Engineer: The target is Replication factor A protein 3 from Brettanomyces, and the binder is an antibody Fv.

Target: MEAIRVNAKYIEQFPNRTVKVIGKLENFDASSKTGVLQSNGVVNLKFPANSPSYTKGKWYEFVATVDGTDSSLKVIEGVDMGDKLNEKAVNKMVDLCHKFPELFYDKSVSA

Starting design: VH: EVQLVESGGGLVQPGGSLRLSCAASGFDLSIDFIHWVRQAPGKGLEWVAYIYAKRGSTSYADSVKGRFTISADTSKNTAYLQMNSLRAEDTAVYYCARNDKYSTTPGYFGYWGQGTLVTVSS VL: DIQMTQSPSSLSASVGDRVTITCRASQSIPFVLAWYQQKPGKAPKLLIYSADNLQSGVPSRFSGSGSGTDFTLTISSLQPEDFATYYCQQYKSTPLTFGQGTKVEIK

How does it sit?

Analyst: Every structure and outcome here is computed, with no lab measurement behind it. H: and L: mark the binder's heavy and light chains, numbered sequentially along each; unprefixed residues are the target's.

CDR-H2 surrounds target E12, with a hydrogen bond from H:Y52 and salt bridges from H:K54 and H:R55. In CDR-H3, H:Y102 pairs backbone to backbone with V42. L:F31 in CDR-L1 lies across N27, D29 and T34 to V36. In CDR-L2, L:S50 hydrogen-bonds to E26 and N27, and L:D52 forms a salt bridge with K56.

Engineer: Is L:Q55->K likely to reinforce the interaction?

Analyst: No, it is predicted to undermine it. This CDR-L2 glutamine has no steady target contact, yet the lysine variant cannot be placed with confidence. The contacts don't explain why.

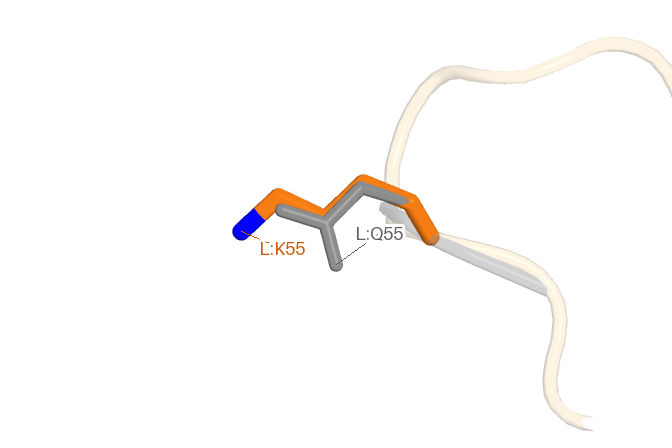
L:Q55->K laid onto the earlier pose, with the old side chain gray and the new orange; target residues, blue in close-ups, are too distant to draw. Each close-up shows one of several predicted models, with close polar atoms joined by dashes; the text counts only contacts that most of the models share.

Engineer: Is H:Y102->W worth synthesizing, if I go by predicted affinity?

Analyst: No, it is predicted to bind far worse. The tyrosine's backbone bonds to V42, whereas tryptophan leaves the pose uncertain. The larger ring may not fit while that pairing holds.

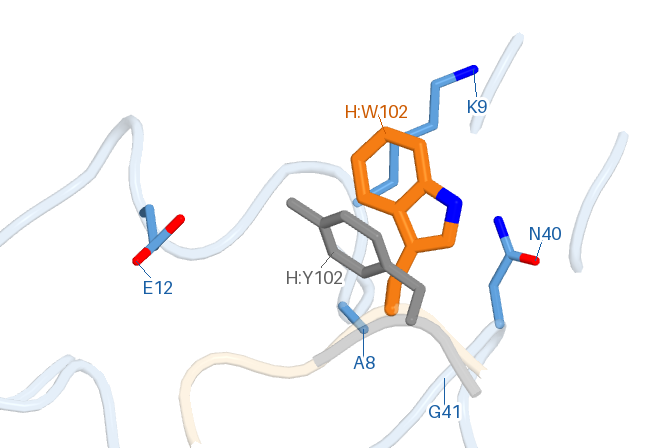
H:Y102->W with target A8, K9, E12, N40 and G41.

Engineer: Before I order H:Y52->R, is it expected to hurt binding?

Analyst: No, it is predicted to help greatly. The hydrogen bond to E12 becomes a salt bridge. Arginine offers both a positive charge and hydrogen-bond donors, which plausibly suits that carboxylate better than a neutral hydroxyl. It joins the working design.

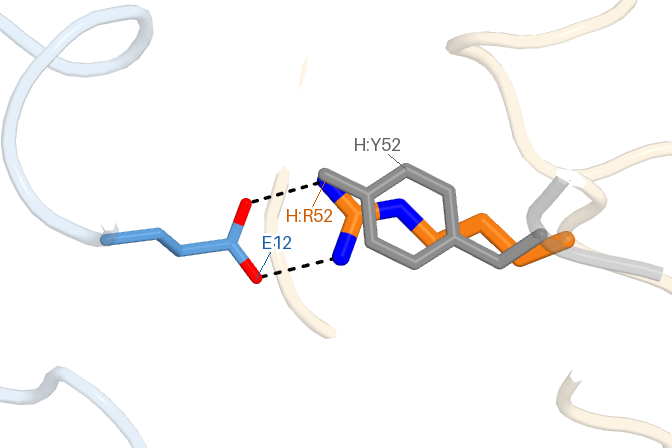
H:Y52->R with target E12.

Engineer: How do H:R52->Y, H:Y102->D and L:F31->Y together alter the interaction?

Analyst: The predicted interaction is greatly diminished, with no reliable pose. The trial gives up arginine's salt bridge to E12, replaces a ring now resting on A8 and K9 with an acid, and adds a hydroxyl to the ring covering V36. The reversion probably costs something, but the other effects can't be separated.

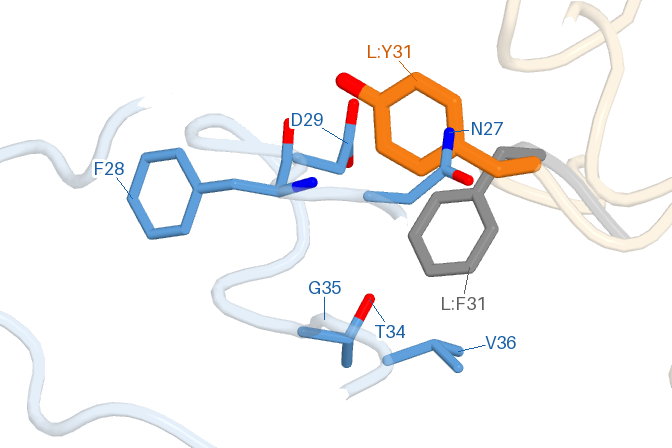
L:F31->Y laid onto the earlier pose, with target N27, F28, D29 and T34 to V36.

Engineer: Is H:K101->E likely to strengthen the interaction?

Analyst: No, it is expected to weaken it severely. This CDR-H3 lysine lies against Q38 and V42; glutamate instead hydrogen-bonds to Q38 and touches G41. Framework residue L:Y49 gains a hydrogen bond to E26, but L:S50 loses its own, and L:F31 leaves T34. An uncompensated charge reversal may sit poorly on this acidic face.

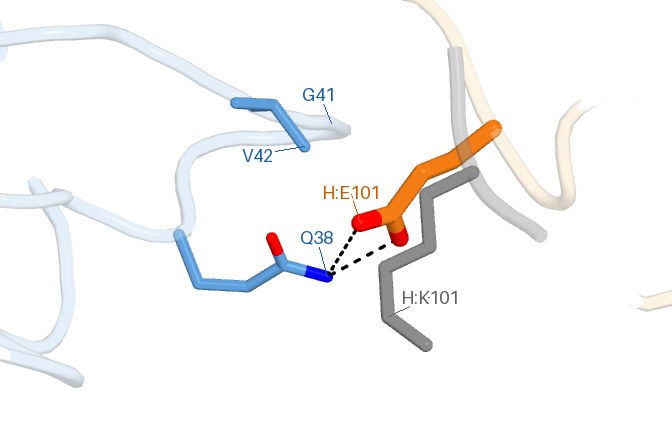
H:K101->E with target Q38, G41 and V42.

Engineer: Is H:T104->V worth making?

Analyst: Probably not; predicted binding looks unchanged. In CDR-H3, threonine touches E12 and S71, and the similarly shaped valine keeps only E12. The hydroxyl seems dispensable.

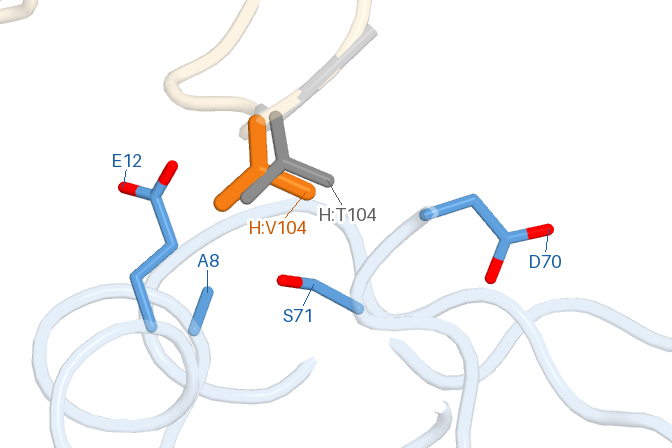
H:T104->V with target A8, E12, D70 and S71.

Engineer: Would L:V32->F hurt predicted binding?

Analyst: No, it is expected to help. The CDR-L1 valine makes no lasting contact, while phenylalanine reaches V36, plausibly burying more nonpolar surface. Neighboring L:F31 gains F28, although H:R55 loses a hydrogen bond to the E12 backbone. The mutation carries forward.

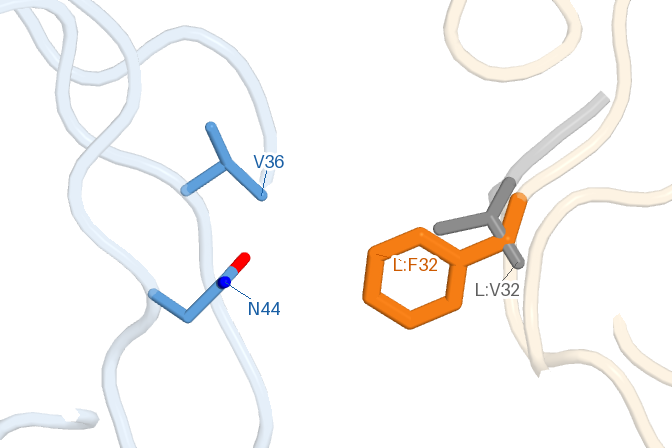
L:V32->F with target V36 and N44.

Engineer: What do H:Y102->H, L:P30->G and L:F32->Y do together?

Analyst: They sharply diminish the modelled interaction. Histidine keeps the V42 pairing and bonds to the A8 backbone, but leaves K9. Glycine drops proline's contact with S32, while tyrosine still covers V36. H:K54 also loses its salt bridge, and L:F31 loses F28 and T34. Thinner packing may be responsible, but no mutation is isolated.

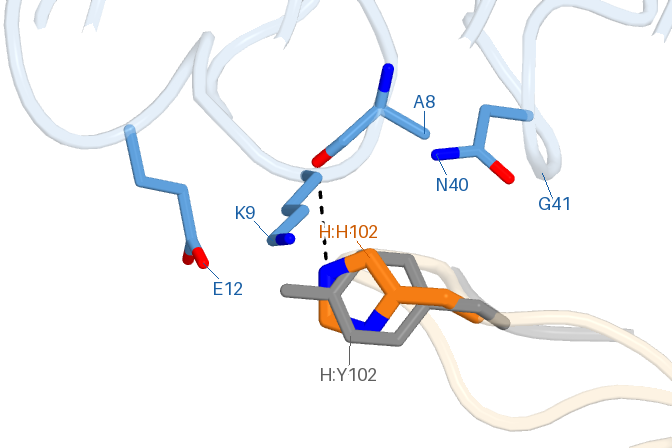
H:Y102->H with target A8, K9, E12, N40 and G41.

Engineer: Are H:K54->W, L:S50->L and L:D52->W likely to reinforce the interaction?

Analyst: No, they are predicted to undermine it badly. The tryptophans merely rest on E12 and N27, replacing salt bridges to E12 and K56. Leucine keeps the backbone bond to N27 and reaches V36, but loses serine's bond to E26. New polar contacts, including a salt bridge from H:K101 to E26, don't compensate. As a set, nonpolar bulk seems a poor match for these charged residues.

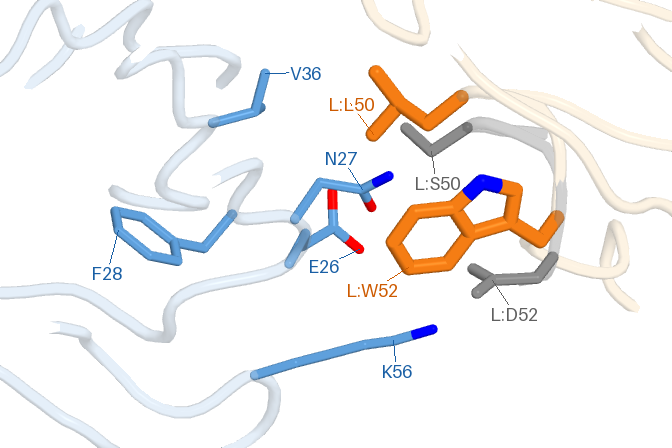
L:S50->L and L:D52->W with target E26, N27, F28, V36 and K56.

Engineer: Is H:Y102->M worth synthesizing?

Analyst: No, it is expected to bind worse. Methionine preserves the contacts with A8, K9 and V42, but H:S103 slips off V42 and L:P30 off S32. A flexible chain may brace the loop less well than tyrosine's ring.

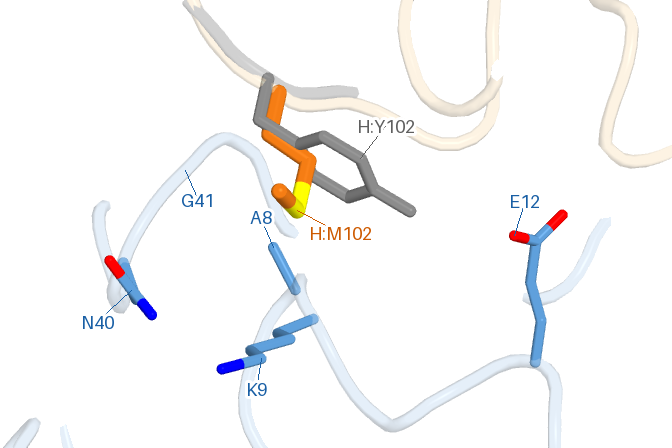
H:Y102->M with target A8, K9, E12, N40 and G41.

Engineer: With L:F32 now present, does H:K101->E hurt?

Analyst: Yes, predicted binding again suffers heavily. Glutamate trades lysine's packing on Q38 and V42 for a bond to Q38 and contact with G41. Despite new light-chain hydrogen bonds, L:F32 leaves V36, L:F31 leaves F28 and H:S103 leaves V42, suggesting the disturbance spreads across both chains.

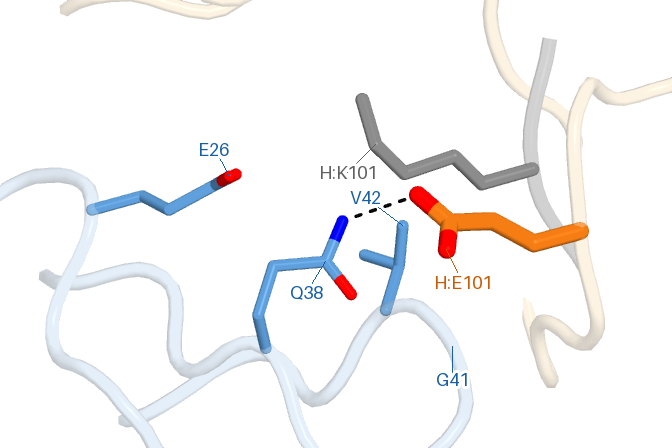
H:K101->E with target E26, Q38, G41 and V42.

Engineer: How does H:T104->N alter the interaction?

Analyst: It is predicted to diminish it. Asparagine keeps E12 and bonds to the A8 backbone, but loses S71, while L:F31 and L:F32 lose F28 and V36. Since valine is tolerated, a compact branched shape may matter more here than hydrogen bonding.

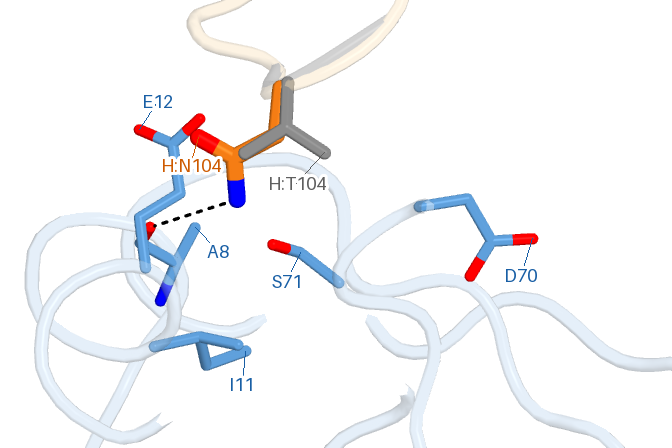
H:T104->N with target A8, I11, E12, D70 and S71.

Engineer: Is H:Y102->G likely to strengthen it?

Analyst: No, it is expected to weaken it drastically, and no dependable pose emerges. Glycine could still offer its backbone to V42, but has no side chain to cover A8 and K9 and may loosen the loop.

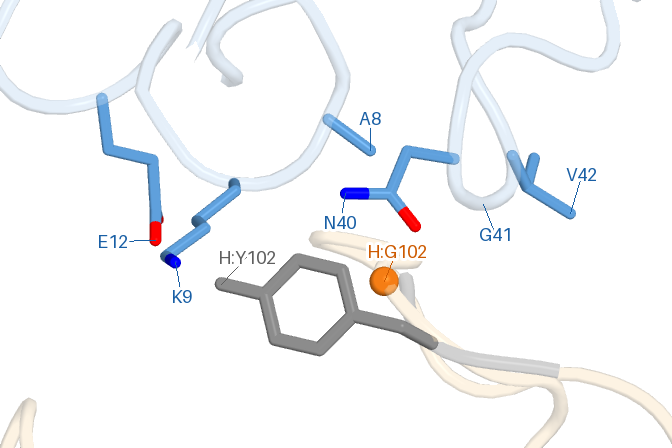
H:Y102->G with target A8, K9, E12 and N40 to V42.

Engineer: Is a variant combining H:K101->E, H:Y108->R and L:P30->I worth making?

Analyst: Yes, it is predicted to bind better. In CDR-H3, H:Y108 has no steady contact, whereas arginine forms a salt bridge with E26. Isoleucine trades proline's S32 contact for D29 and T34. Glutamate only grazes G41 and V42, giving up Q38. Elsewhere, H:Y102 bonds to E12, L:S50 gains a bond to N27 and L:F32 reaches T34.

Glutamate alone is predicted to be harmful, so its partners apparently offset or change its effect, perhaps because arginine restores positive charge near E26. Neither partner is tested alone. All three mutations enter the working design.

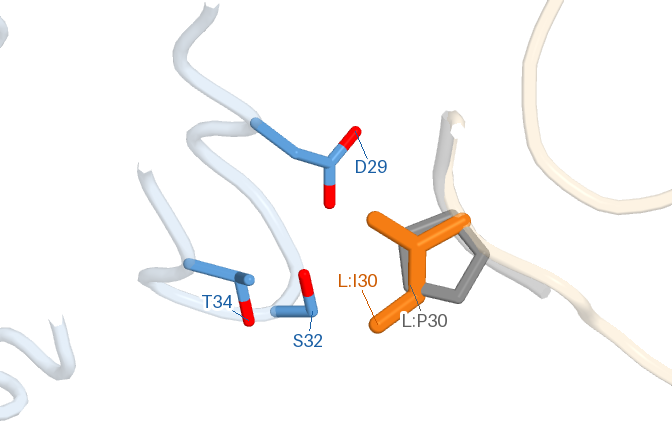
L:P30->I with target D29, S32 and T34.

Engineer: Before I order H:S103->T, L:F31->R and L:S50->N together, do they hurt?

Analyst: Yes, binding is expected to suffer greatly, and the docking becomes uncertain. The serines that touch V42 and bond to E26 and N27 both grow, and a charged chain replaces the broadly packed ring at L:F31. Crowding or lost packing could explain it, but the causes are entangled.

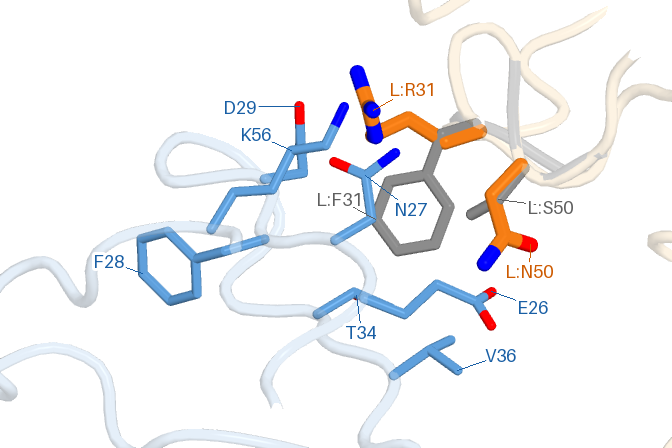
L:F31->R and L:S50->N laid onto the earlier pose, with target E26 to D29, T34, V36 and K56.

Engineer: What is the effect of H:E101->N, H:R108->W and L:F31->I?

Analyst: The computed interaction is greatly diminished, again without a trustworthy pose. H:E101 has little contact to lose, but tryptophan cannot form arginine's salt bridge with E26, and isoleucine lacks the flat face spanning N27 to D29 and T34 to V36. Either loss could matter.

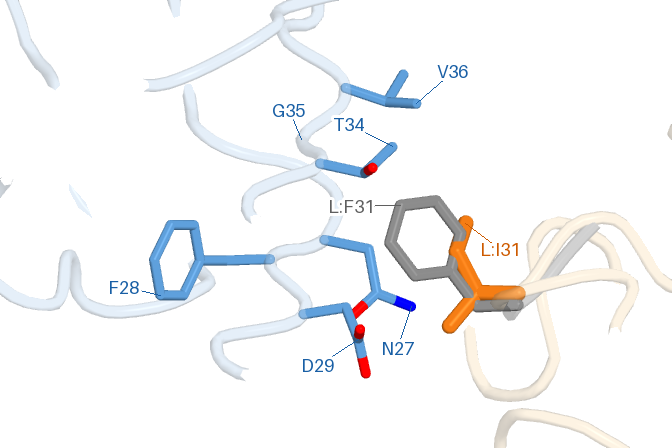
L:F31->I laid onto the earlier pose, with target N27 to D29 and T34 to V36.

Engineer: Is H:I31->D likely to reinforce the interaction?

Analyst: No, it is predicted to leave it about as is. Neither residue makes steady contact from this CDR-H1 position, which may be why the added charge is tolerated.

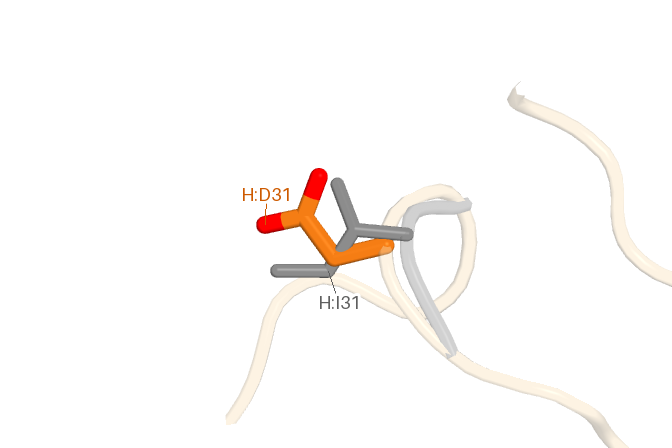
H:I31->D, with no target residue close enough to draw.

Engineer: Is L:N53->T worth synthesizing?

Analyst: No, it is expected to bind much worse. In CDR-L2, asparagine only brushes E26, N27 and K56; threonine brushes just K56, and L:S50 loses a hydrogen bond to N27. Asparagine may help shape the loop, though such light contacts hardly explain so large a drop.

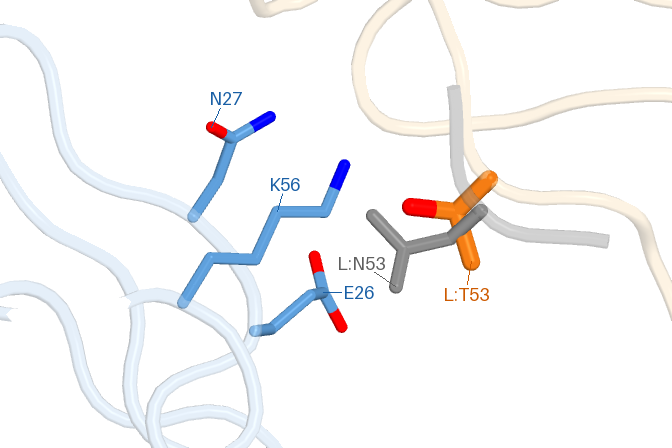
L:N53->T with target E26, N27 and K56.

Engineer: Which design comes out best overall?

Analyst: The one carrying H:Y52->R, H:K101->E, H:Y108->R, L:P30->I and L:V32->F. It is predicted to bind far better than the start, with a confidently modelled interface.

Final design: VH: EVQLVESGGGLVQPGGSLRLSCAASGFDLSIDFIHWVRQAPGKGLEWVAYIRAKRGSTSYADSVKGRFTISADTSKNTAYLQMNSLRAEDTAVYYCARNDEYSTTPGRFGYWGQGTLVTVSS VL: DIQMTQSPSSLSASVGDRVTITCRASQSIIFFLAWYQQKPGKAPKLLIYSADNLQSGVPSRFSGSGSGTDFTLTISSLQPEDFATYYCQQYKSTPLTFGQGTKVEIK

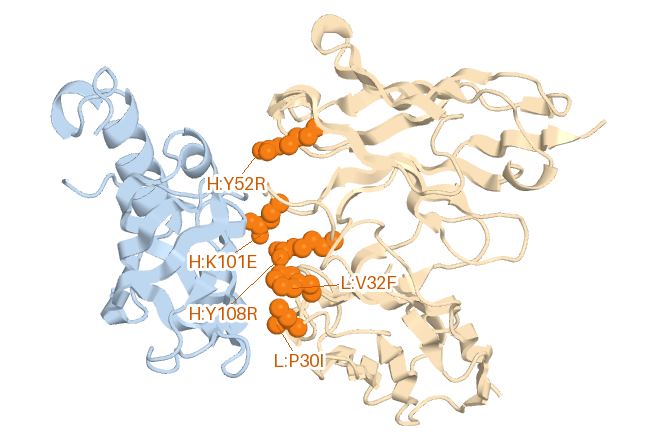
The final complex, with the target pale blue, the binder pale orange and side chains that differ from the start as orange spheres.

Engineer: So what does this target want from a binder?

Analyst: The predictions favor positive charge around its glutamates: H:R52, H:K54 and H:R55 at E12, and H:R108 at E26, though the evidence for H:R108 comes only from combined mutations. They favor nonpolar packing from L:I30, L:F31 and L:F32 over the strand surface around T34 and V36, with phenylalanine at L:F32 directly supported.

In CDR-H3, they favor keeping H:Y102, whose ring covers A8 and K9 while its backbone pairs with V42, and a compact threonine or valine at H:T104. CDR-L2 fares best with its polar set intact: L:S50 for E26 and N27, L:D52 for K56, and L:N53 alongside.

They argue against replacing H:Y102, trading salt bridges for bulky rings, or introducing H:K101->E by itself. Every combination that replaces L:F31 also fares poorly. Even residues with little target contact call for caution, as L:N53->T and L:Q55->K both weaken predicted binding.